# Changing a minibinder against an LTD domain-containing protein

The target is an LTD domain-containing protein from Bacteroidota.

Target sequence, possibly a single domain of the protein: MKQSRAFILFLIICIIFNSCSKDDDNPDITKSVVINELMAINSYTAADQDGEYDDWIELYNLSSNEINLEGYYLSDSKKNRTKWKFPPGTSIAGKGYLIIWADSDTTQAGLHTNYKLSSLGENVLLLSPDLEIIDHVEYGAQANELAYARVPNGTGSFVWRYATFNASND

Starting minibinder, 75 residues: QPIKYTKEMREEIRKQNEERLEKMKKKIKNRKEKKKAKKDGKDDDDDDDDDYDAEKAYKDLQEAFEAFEEIMEQQ

A model of the two together, with the target as the first chain:
């Protein structure tokens, strides 16, 4: 009686089909706001409220809900996650954009960091008040007037393109 | 709306791009010369100890400048 082949095949199939993946793709609500676009050399694209053409970082809110950014951080350094803290009263509207000027001028009204962006490449990190990374982009050397932006808007990989300042990248 | 670049703007950007490429080429050459002149003693106390890969940055700049020119052709 030759029954051993059927049992071995049945056991192998059961082992393969019993692979349990506990799917923990619970939507990460901290990923609702992303780094969407940046420009490390800005000669003509957009001026701040004082008429200065500075480096900028754009956030996008993927959700339909306003999100309070008070106590969050935005840093250009993996080694210094607390480099710049969003001031009280900072929020980003659902499906909205938020511009942060990386111009080393924290005395201006609006969102101005205490650092500039390296045009030769570095990192930008968006962090929670608990210093967990919400989003991170590493960029290489940047051309003048070329934005580094997610395409599709908010969800895609970063590519060089025209700036879509304070607007959808699509 | 995307900005429309005048001829003068494009020329100024190209000049800056060329200057940036030349600066990077120089930095690569200087780093190679320091590696050639390396000795048992430390002689790398220059201000040229940035953390970036200069050769990769040069390639990235070339690609970025090419992309800029392609975008300008579409205007």
């Amino acid at each position: 009686m030759k029954q051993s082949r059927a049992f071995i095949l049945f056991l192998i199939i059961c082992i393969i089909f019993n692979s349990c993946s506990k799917d923990d793709d619970n939507p990460d609500i901290t990923k609702s706001v992303v780094i969407n676009e940046l420009m490390a050399i800005n000669s003509y694209t957009a001026a701040d409220q004082d008429g200065e053409y500075d480096d900028w970082i754009e956030l996008y809110n993927l959700s339909s809900n306003e999100i309070n950014l008070e106590g969050y951080y935005l840093s250009d350094s993996k080694k210094n996650r607390t480099k710049w803290k969003f001031p009280p009263g900072t929020s980003i509207a659902g499906k909205g954009y938020l511009i942060i000027w990386a111009d080393s001028d924290t005395t201006q009204a609006g969102l101005h960091t205490n650092y500039k962006l390296s045009s030769l490449g570095e990192n930008v990190l968006l962090l929670s008040p608990d210093l967990e990374i919400i989003d991170h982009v590493e960029y290489g050397a940047q051309a003048n007037e070329l934005a580094y932006a997610r395409v599709p808007n908010g969800t895609g990989s970063f590519v060089w393109r025209y700036a879509t300042f304070n607007a959808s990248n699509d | 709306q995307p900005i429309k670049y005048t001829k003068e703007m494009r020329e100024e950007i190209r000049k800056q791009n060329e200057e940036r490429l030349e600066k990077m080429k120089k930095k690569i050459k200087n780093r190679k010369e320091k590696k050639k002149a390396k000795k048992d003693g430390k002689d790398d106390d220059d201000d040229d100890d940035d953390d970036y890969d200069a050769e990769k940055a040069y390639k990235d700049l070339q690609e970025a400048f090419e992309a800029f020119e392609e975008i300008m052709e579409q205007q």

All structures and outcomes here are computed rather than measured, so real binding may differ.

## 1. A64P

A64P is a probable improvement in predicted binding. In the binder's second helix, Ala64 rests against target Ala143. Proline keeps that contact and also reaches target Trp160, plausibly because its ring offers the indole more nonpolar surface.

The effects spread along the binder: Asn17 gains a hydrogen bond to the backbone of target Asn144 and Leu61 meets target Gln142, while Met24 and Asp60 ease away from target Leu120 and Ala141, respectively. Proline usually strains a helix, but here the new fit seems worth it. This variant becomes the reference.

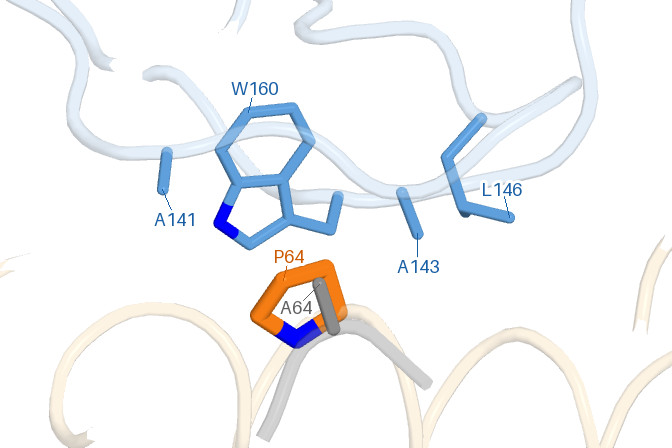
A64P near target Ala143 and Trp160, with the old side chain in gray, the new one in orange and target residues in blue. These views use one predicted model apiece and draw its polar contacts as dashes; the discussion ignores those that don't recur across predictions.

## 2. P2N+Y5L+E63Q+A67G

Relative to the reference, P2N+Y5L+E63Q+A67G is predicted to bind worse. In the binder's N-terminal loop, Leu5 still lies against target Tyr44 and Glu145 but cannot make tyrosine's hydrogen bond to the glutamate. Asn2 trades target Tyr162 for Thr164 and a hydrogen bond to the Phe165 backbone. In helix 2, Gln63 lets go of target Trp160, and Gly67 loses alanine's light touch on target Leu146 and Trp160. Glycine may also loosen the helix, though no single change can be blamed.

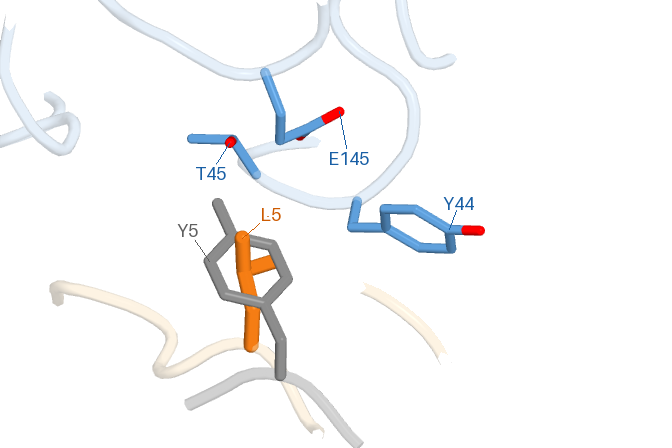
Y5L beside target Tyr44, Thr45 and Glu145.

## 3. R20E+Y52H

For R20E+Y52H, the model expects binding to fall. Arg20, on the binder's first helix, leans on target Ile41 and hydrogen-bonds to the backbone of target Ser119 and Gln142. Glutamate is shorter, cannot donate to backbone carbonyls, and finds no lasting partner. Meanwhile, histidine at binder loop position 52 loses tyrosine's contact with target Leu120. Either loss could account for the decline.

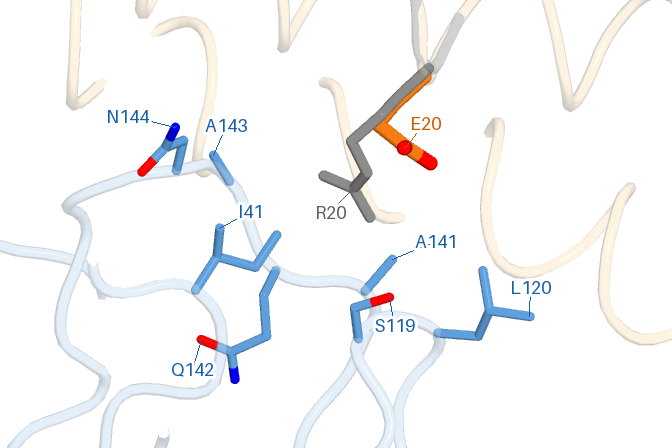
R20E with target Ile41, Ser119 and Gln142.

## 4. Y52W+E63K

Modeled next is Y52W+E63K, which appears to impair binding. Trp52 fails to settle on target Leu120, while Lys63 keeps the contact with target Trp160. The binder shifts on the target: its Met24 now meets Leu120, and its Leu61 leaves target Ala141 and Gln142. Perhaps the larger indole does not fit where tyrosine did, but this pair cannot establish that.

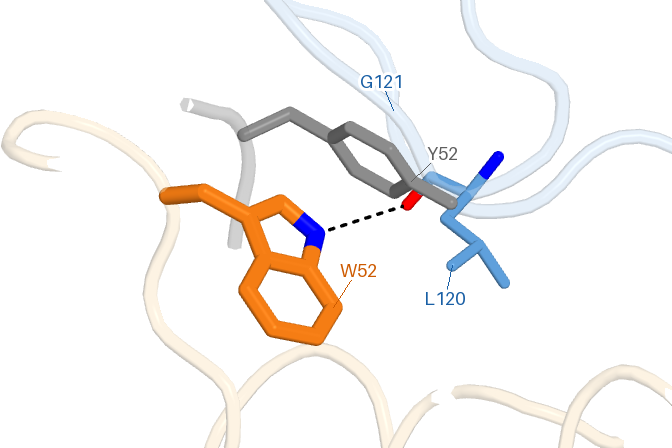
Y52W near target Leu120 and Gly121, with the old binder superimposed on the new pose.

## 5. P2L+D60H+F65L+F68Y

Binding under P2L+D60H+F65L+F68Y is predicted to be impaired. The clearest loss is at the binder's N-terminus, where Leu2 gives up proline's contact with target Tyr162. Helix 2 looks much as before: His60 is peripheral, as the aspartate was, Leu65 still touches target Ala143, and Tyr68 still touches target Leu146. A smaller side chain at 65 or a hydroxyl at 68 might suit these nonpolar neighbors less well, but the contacts leave the cause open.

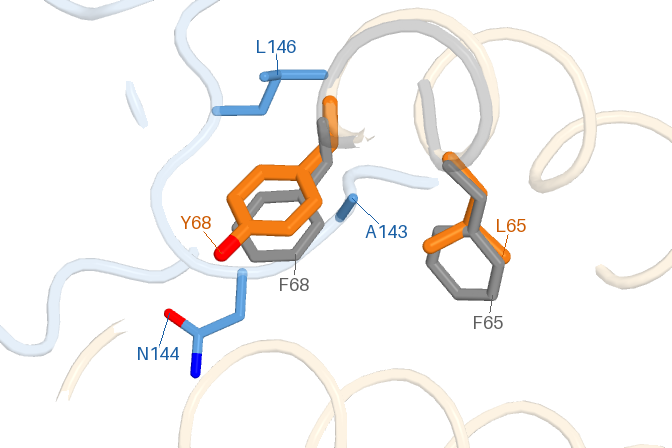
F68Y and F65L alongside target Ala143, Asn144 and Leu146.

## 6. L61H

L61H comes out as a large predicted impairment. Leu61, in the binder's second helix, covers target Ala141 and Gln142. Histidine exchanges that packing for a hydrogen bond to the Gln142 backbone, and binder Glu63 also slips off target Trp160. Because this change stands alone, we can infer that close packing over this target loop is worth much more than the polar bond replacing it.

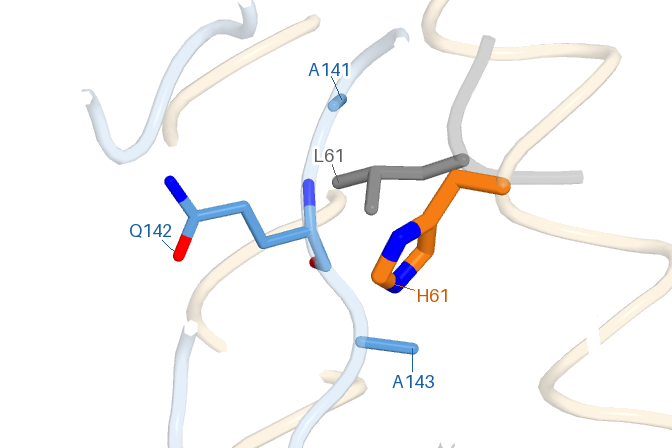
L61H against target Ala141, Gln142 and Ala143.

## 7. Q1E+P2Y+R20S+F68L

Compared with the reference, Q1E+P2Y+R20S+F68L probably binds worse in the model. Binder position 1 stays clear of the target, Tyr2 keeps target Tyr162, and Leu68 keeps target Leu146 while adding Glu145. Ser20, however, loses all of arginine's contacts, presumably for lack of reach. Binder Ile13, Tyr52 and Leu61 also shed packing, and gains at Gln16 and Asn17 do not compensate. Removing Arg20 is the leading suspect, although it is not isolated.

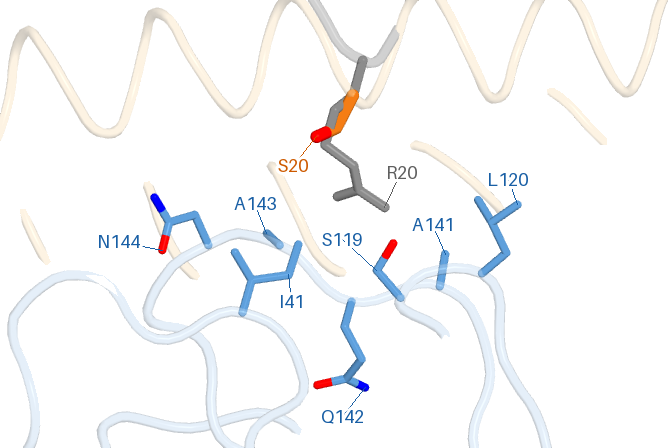
R20S with target Ile41, Ser119 and Gln142.

## 8. P2V+Y5E+E12D+P64Y

For P2V+Y5E+E12D+P64Y, binding is expected to fall sharply. The binder can no longer be placed reliably, so there are no new contacts to read. The reference suggests two hazards. Glu5 would put a negative charge beside target Glu145, where tyrosine made a hydrogen bond, and Tyr64 would force a large ring into proline's place against target Ala143 and Trp160.

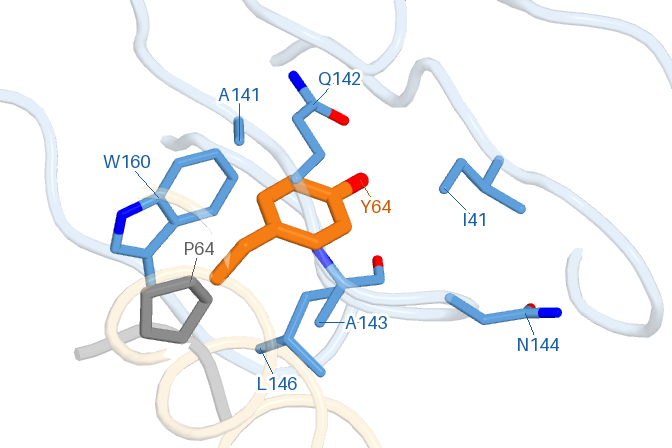
P64Y near target Ala143, Leu146 and Trp160, with the variant superimposed on the earlier design's pose.

## 9. R20K+P64K

The variant modeled here is R20K+P64K, and it appears to weaken binding severely. Lys20 retains target Ile41 and hydrogen-bonds to target Ser119, but drops arginine's link to the Gln142 backbone. Lys64 reaches target Leu146 and Trp160 and bonds to the Ala141 backbone, yet neither it nor binder Phe65 now rests on target Ala143. The interface still looks well populated, so the cost may lie in the broken bridge at 20, or in bringing a charge into nonpolar surroundings at 64.

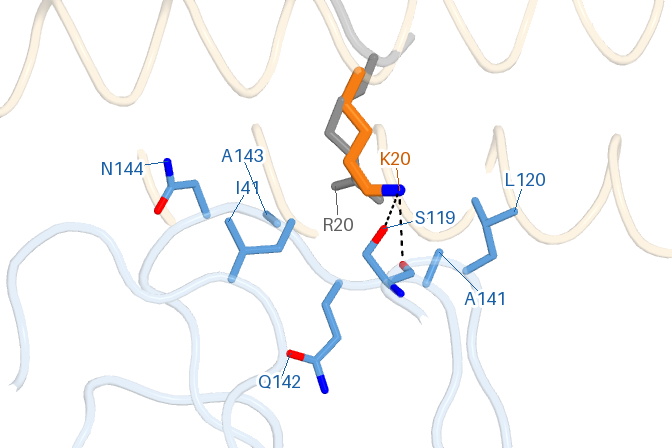
R20K among target Ile41, Ser119 and Gln142.

## 10. E63K

Under E63K, predicted binding is preserved. Lys63 only grazes target Trp160, where glutamate lay more fully against it, and binder Ala67 closes in on that ring instead. Position 63 apparently tolerates either charge, which points toward Y52W as the problem in variant 4. The reference still carries only A64P.

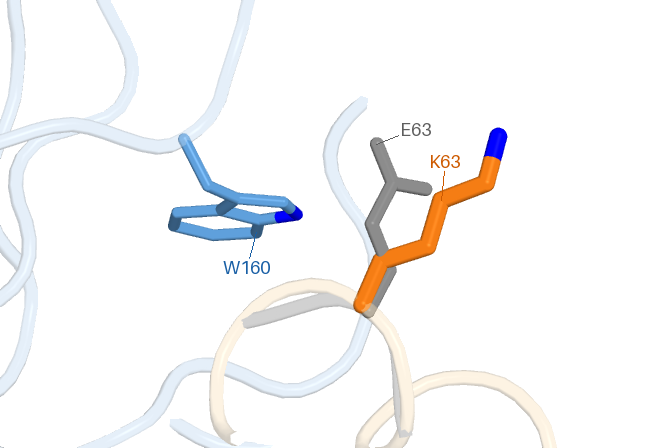
E63K next to target Trp160.

## 11. D60S+P64Y

D60S+P64Y registers as a major impairment in computed binding. Once more, the model finds no trustworthy placement for the binder. Its Asp60 only brushes target Gly140 and Ala141 in the reference, whereas Pro64 sits directly in the interface. Both variants containing Tyr64 lose their footing, which suggests that this ring is too bulky, although neither tests it alone.

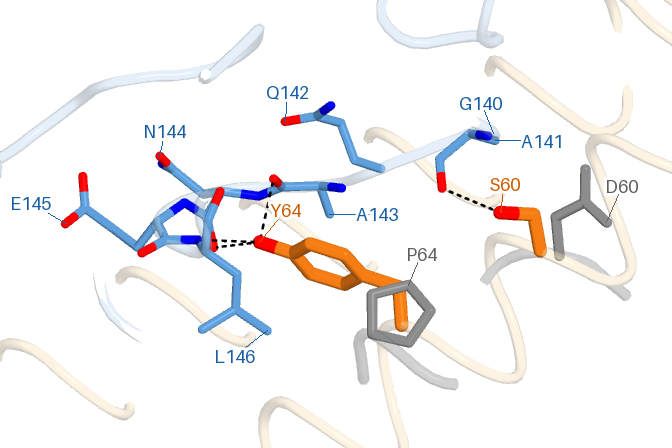
P64Y and D60S along the target stretch from Gly140 to Leu146.

## 12. R10Q+E69L

Relative to the reference, R10Q+E69L is predicted to bind better. Neither binder position, 10 in helix 1 or 69 in helix 2, engages the target consistently before or after. The gains are elsewhere: binder Asn17 settles against target Ala143 and Asn144, and Arg20 adds a hydrogen bond to target Ser119. The changes may adjust how the helices sit together, but the contacts offer no direct explanation. Both join A64P in the new reference.

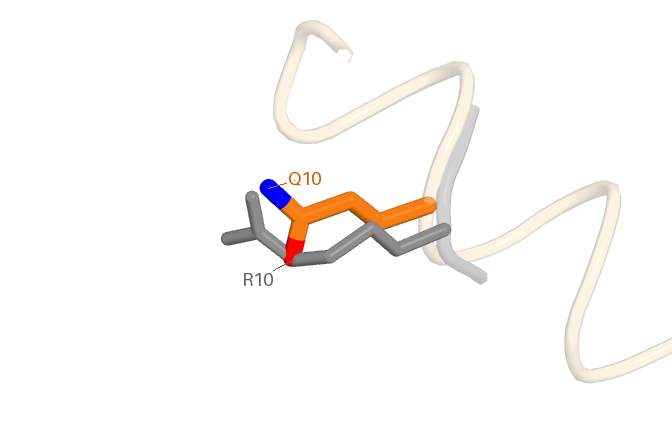
R10Q, with no target residue near enough to be drawn.

## 13. F68V+I71S

For F68V+I71S, the model expects a steep fall in binding. Late in helix 2, binder Phe68 and Ile71 cover target Leu146, and Ile71 also meets target Tyr162. Val68 still reaches Leu146, along with target Glu145, but Ser71 keeps just a glancing contact with Tyr162. Binder Leu61 also parts from target Ala143. Shrinking both side chains and making one polar probably uncovers a hydrophobic patch that holds this end of the helix.

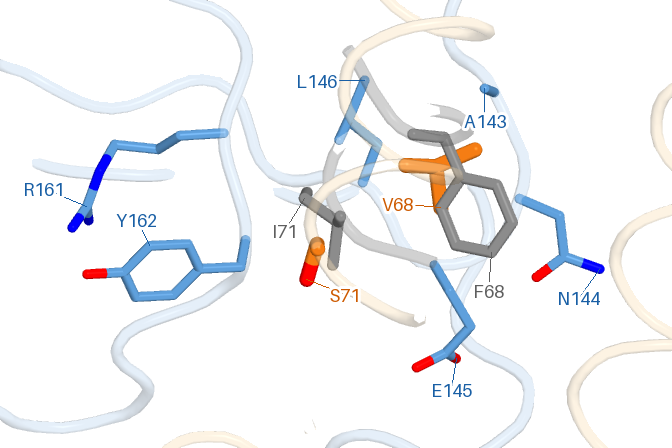
F68V and I71S facing target Glu145, Leu146 and Tyr162.

## 14. E12K

When E12K is modeled, it appears to leave binding unaffected. Whether glutamate or lysine, this residue in the binder's first helix merely skims target Tyr44. Indifference to charge reversal fits a position on the solvent-facing rim. The change is not kept.

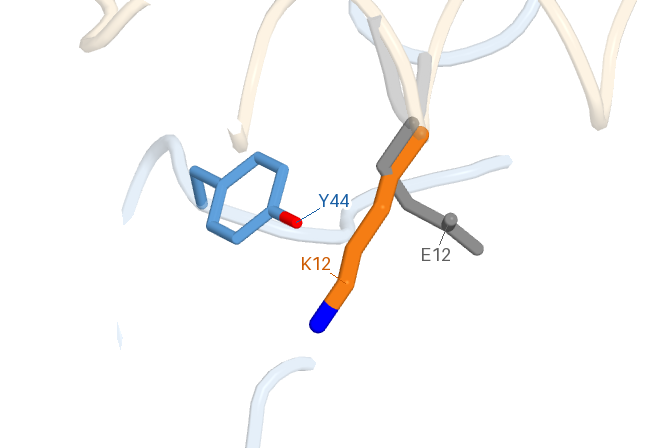
E12K beside target Tyr44.

## 15. R20I+L61W

Binding under R20I+L61W is predicted to be greatly impaired. Ile20 maintains contact with target Ile41, but its hydrocarbon side chain cannot hydrogen-bond to target Ser119 or Gln142. Trp61 spans target Ala141 to Ala143, as leucine did, and adds a bond to the Gln142 backbone. Farther along, however, binder Phe68 and Ile71 lift off target Leu146. The missing arginine may be responsible, or the indole may prop the helix away, or both.

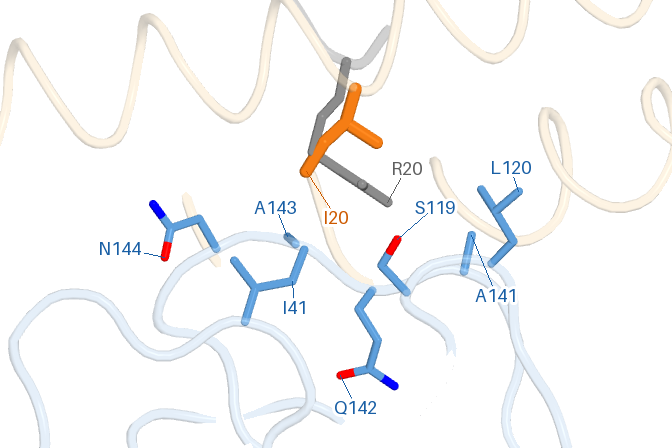
R20I with target Ile41, Ser119 and Gln142.

## 16. Y5F

Y5F is a probable wash for predicted binding. Without the hydroxyl, binder residue 5 loses its hydrogen bond to target Glu145, but the ring stays against target Tyr44 and Glu145 and adds Tyr162. Binder Pro2 picks up target Thr164, and Ile3 forms a main-chain hydrogen bond with target Ala163. In exchange, binder Arg20 releases target Ser119 and Ile71 releases target Leu146. The gains and losses seem to cancel, and the reference keeps Tyr5.

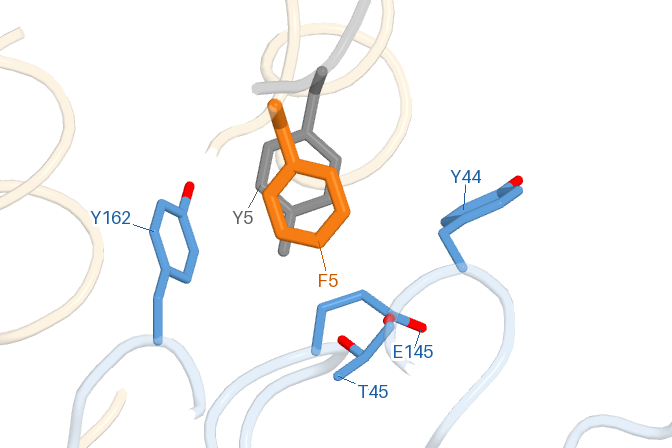
Y5F among target Tyr44, Thr45, Glu145 and Tyr162.

## 17. R14K+A57N+L61F+E63K

Against the reference, R14K+A57N+L61F+E63K is expected to bind better. In helix 2, Asn57 makes firm contact with target Leu120, which alanine scarcely reached. Phe61 covers target Ala141 to Ala143 like leucine, but with a broader nonpolar face. Binder position 14 remains off the interface, and Lys63 loosens its contact with target Trp160, as it did when neutral in variant 10. A57N and L61F are therefore the likeliest contributors, though neither is isolated. All four changes are kept.

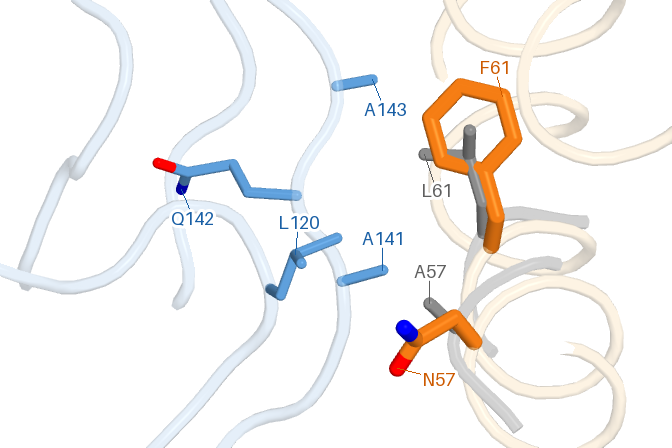
L61F and A57N against target Leu120, Ala141, Gln142 and Ala143.

## The resulting design

The best design overall is variant 17, carrying R10Q+R14K+A57N+L61F+E63K+A64P+E69L. It is predicted to bind far better than the starting design, and its interface is modeled with confidence.

Final sequence: QPIKYTKEMQEEIKKQNEERLEKMKKKIKNRKEKKKAKKDGKDDDDDDDDDYDAEKNYKDFQKPFEAFLEIMEQQ

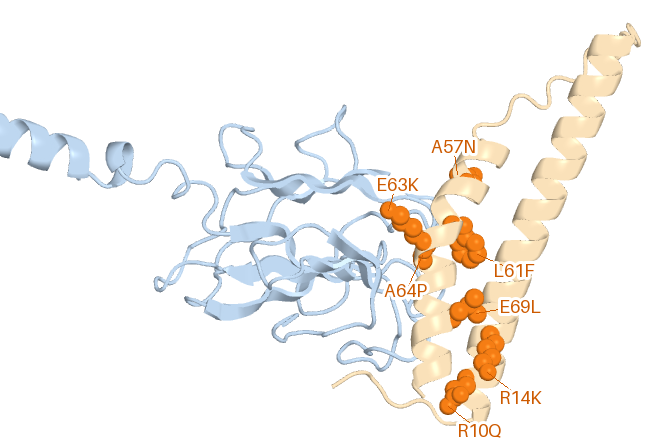
The whole final complex, with the target in pale blue, the binder in pale orange and side chains that differ from the start as orange spheres.

## What this target wants from a binder

The site is built mostly of loops, and the predictions favor covering it with a largely nonpolar helix face. Binder position 61 suits leucine or phenylalanine over target Ala141 to Ala143. Position 64 suits a compact residue, with proline outperforming alanine and reaching target Trp160. Sizeable hydrophobic side chains at 68 and 71 cover target Leu146 and Tyr162, while binder Tyr52 and Asn57 meet target Leu120.

From helix 1, the predictions favor polar side chains that reach the target's backbone. Binder Arg20 bridges target Ser119 and Gln142, and every variant replacing it fares worse, though always alongside other changes. Binder Gln16 and Asn17 hydrogen-bond to target Asn144. Around target Tyr44 and Glu145, the favored arrangement is binder Met9 and Ile13 with an aromatic ring at 5, either tyrosine or phenylalanine.

The predictions argue against histidine at binder position 61 and, less directly, against tyrosine or lysine at 64, tryptophan at 52, and shrinking 68 and 71 together. They leave room at the binder's rim, where positions 12 and 63 accept either charge.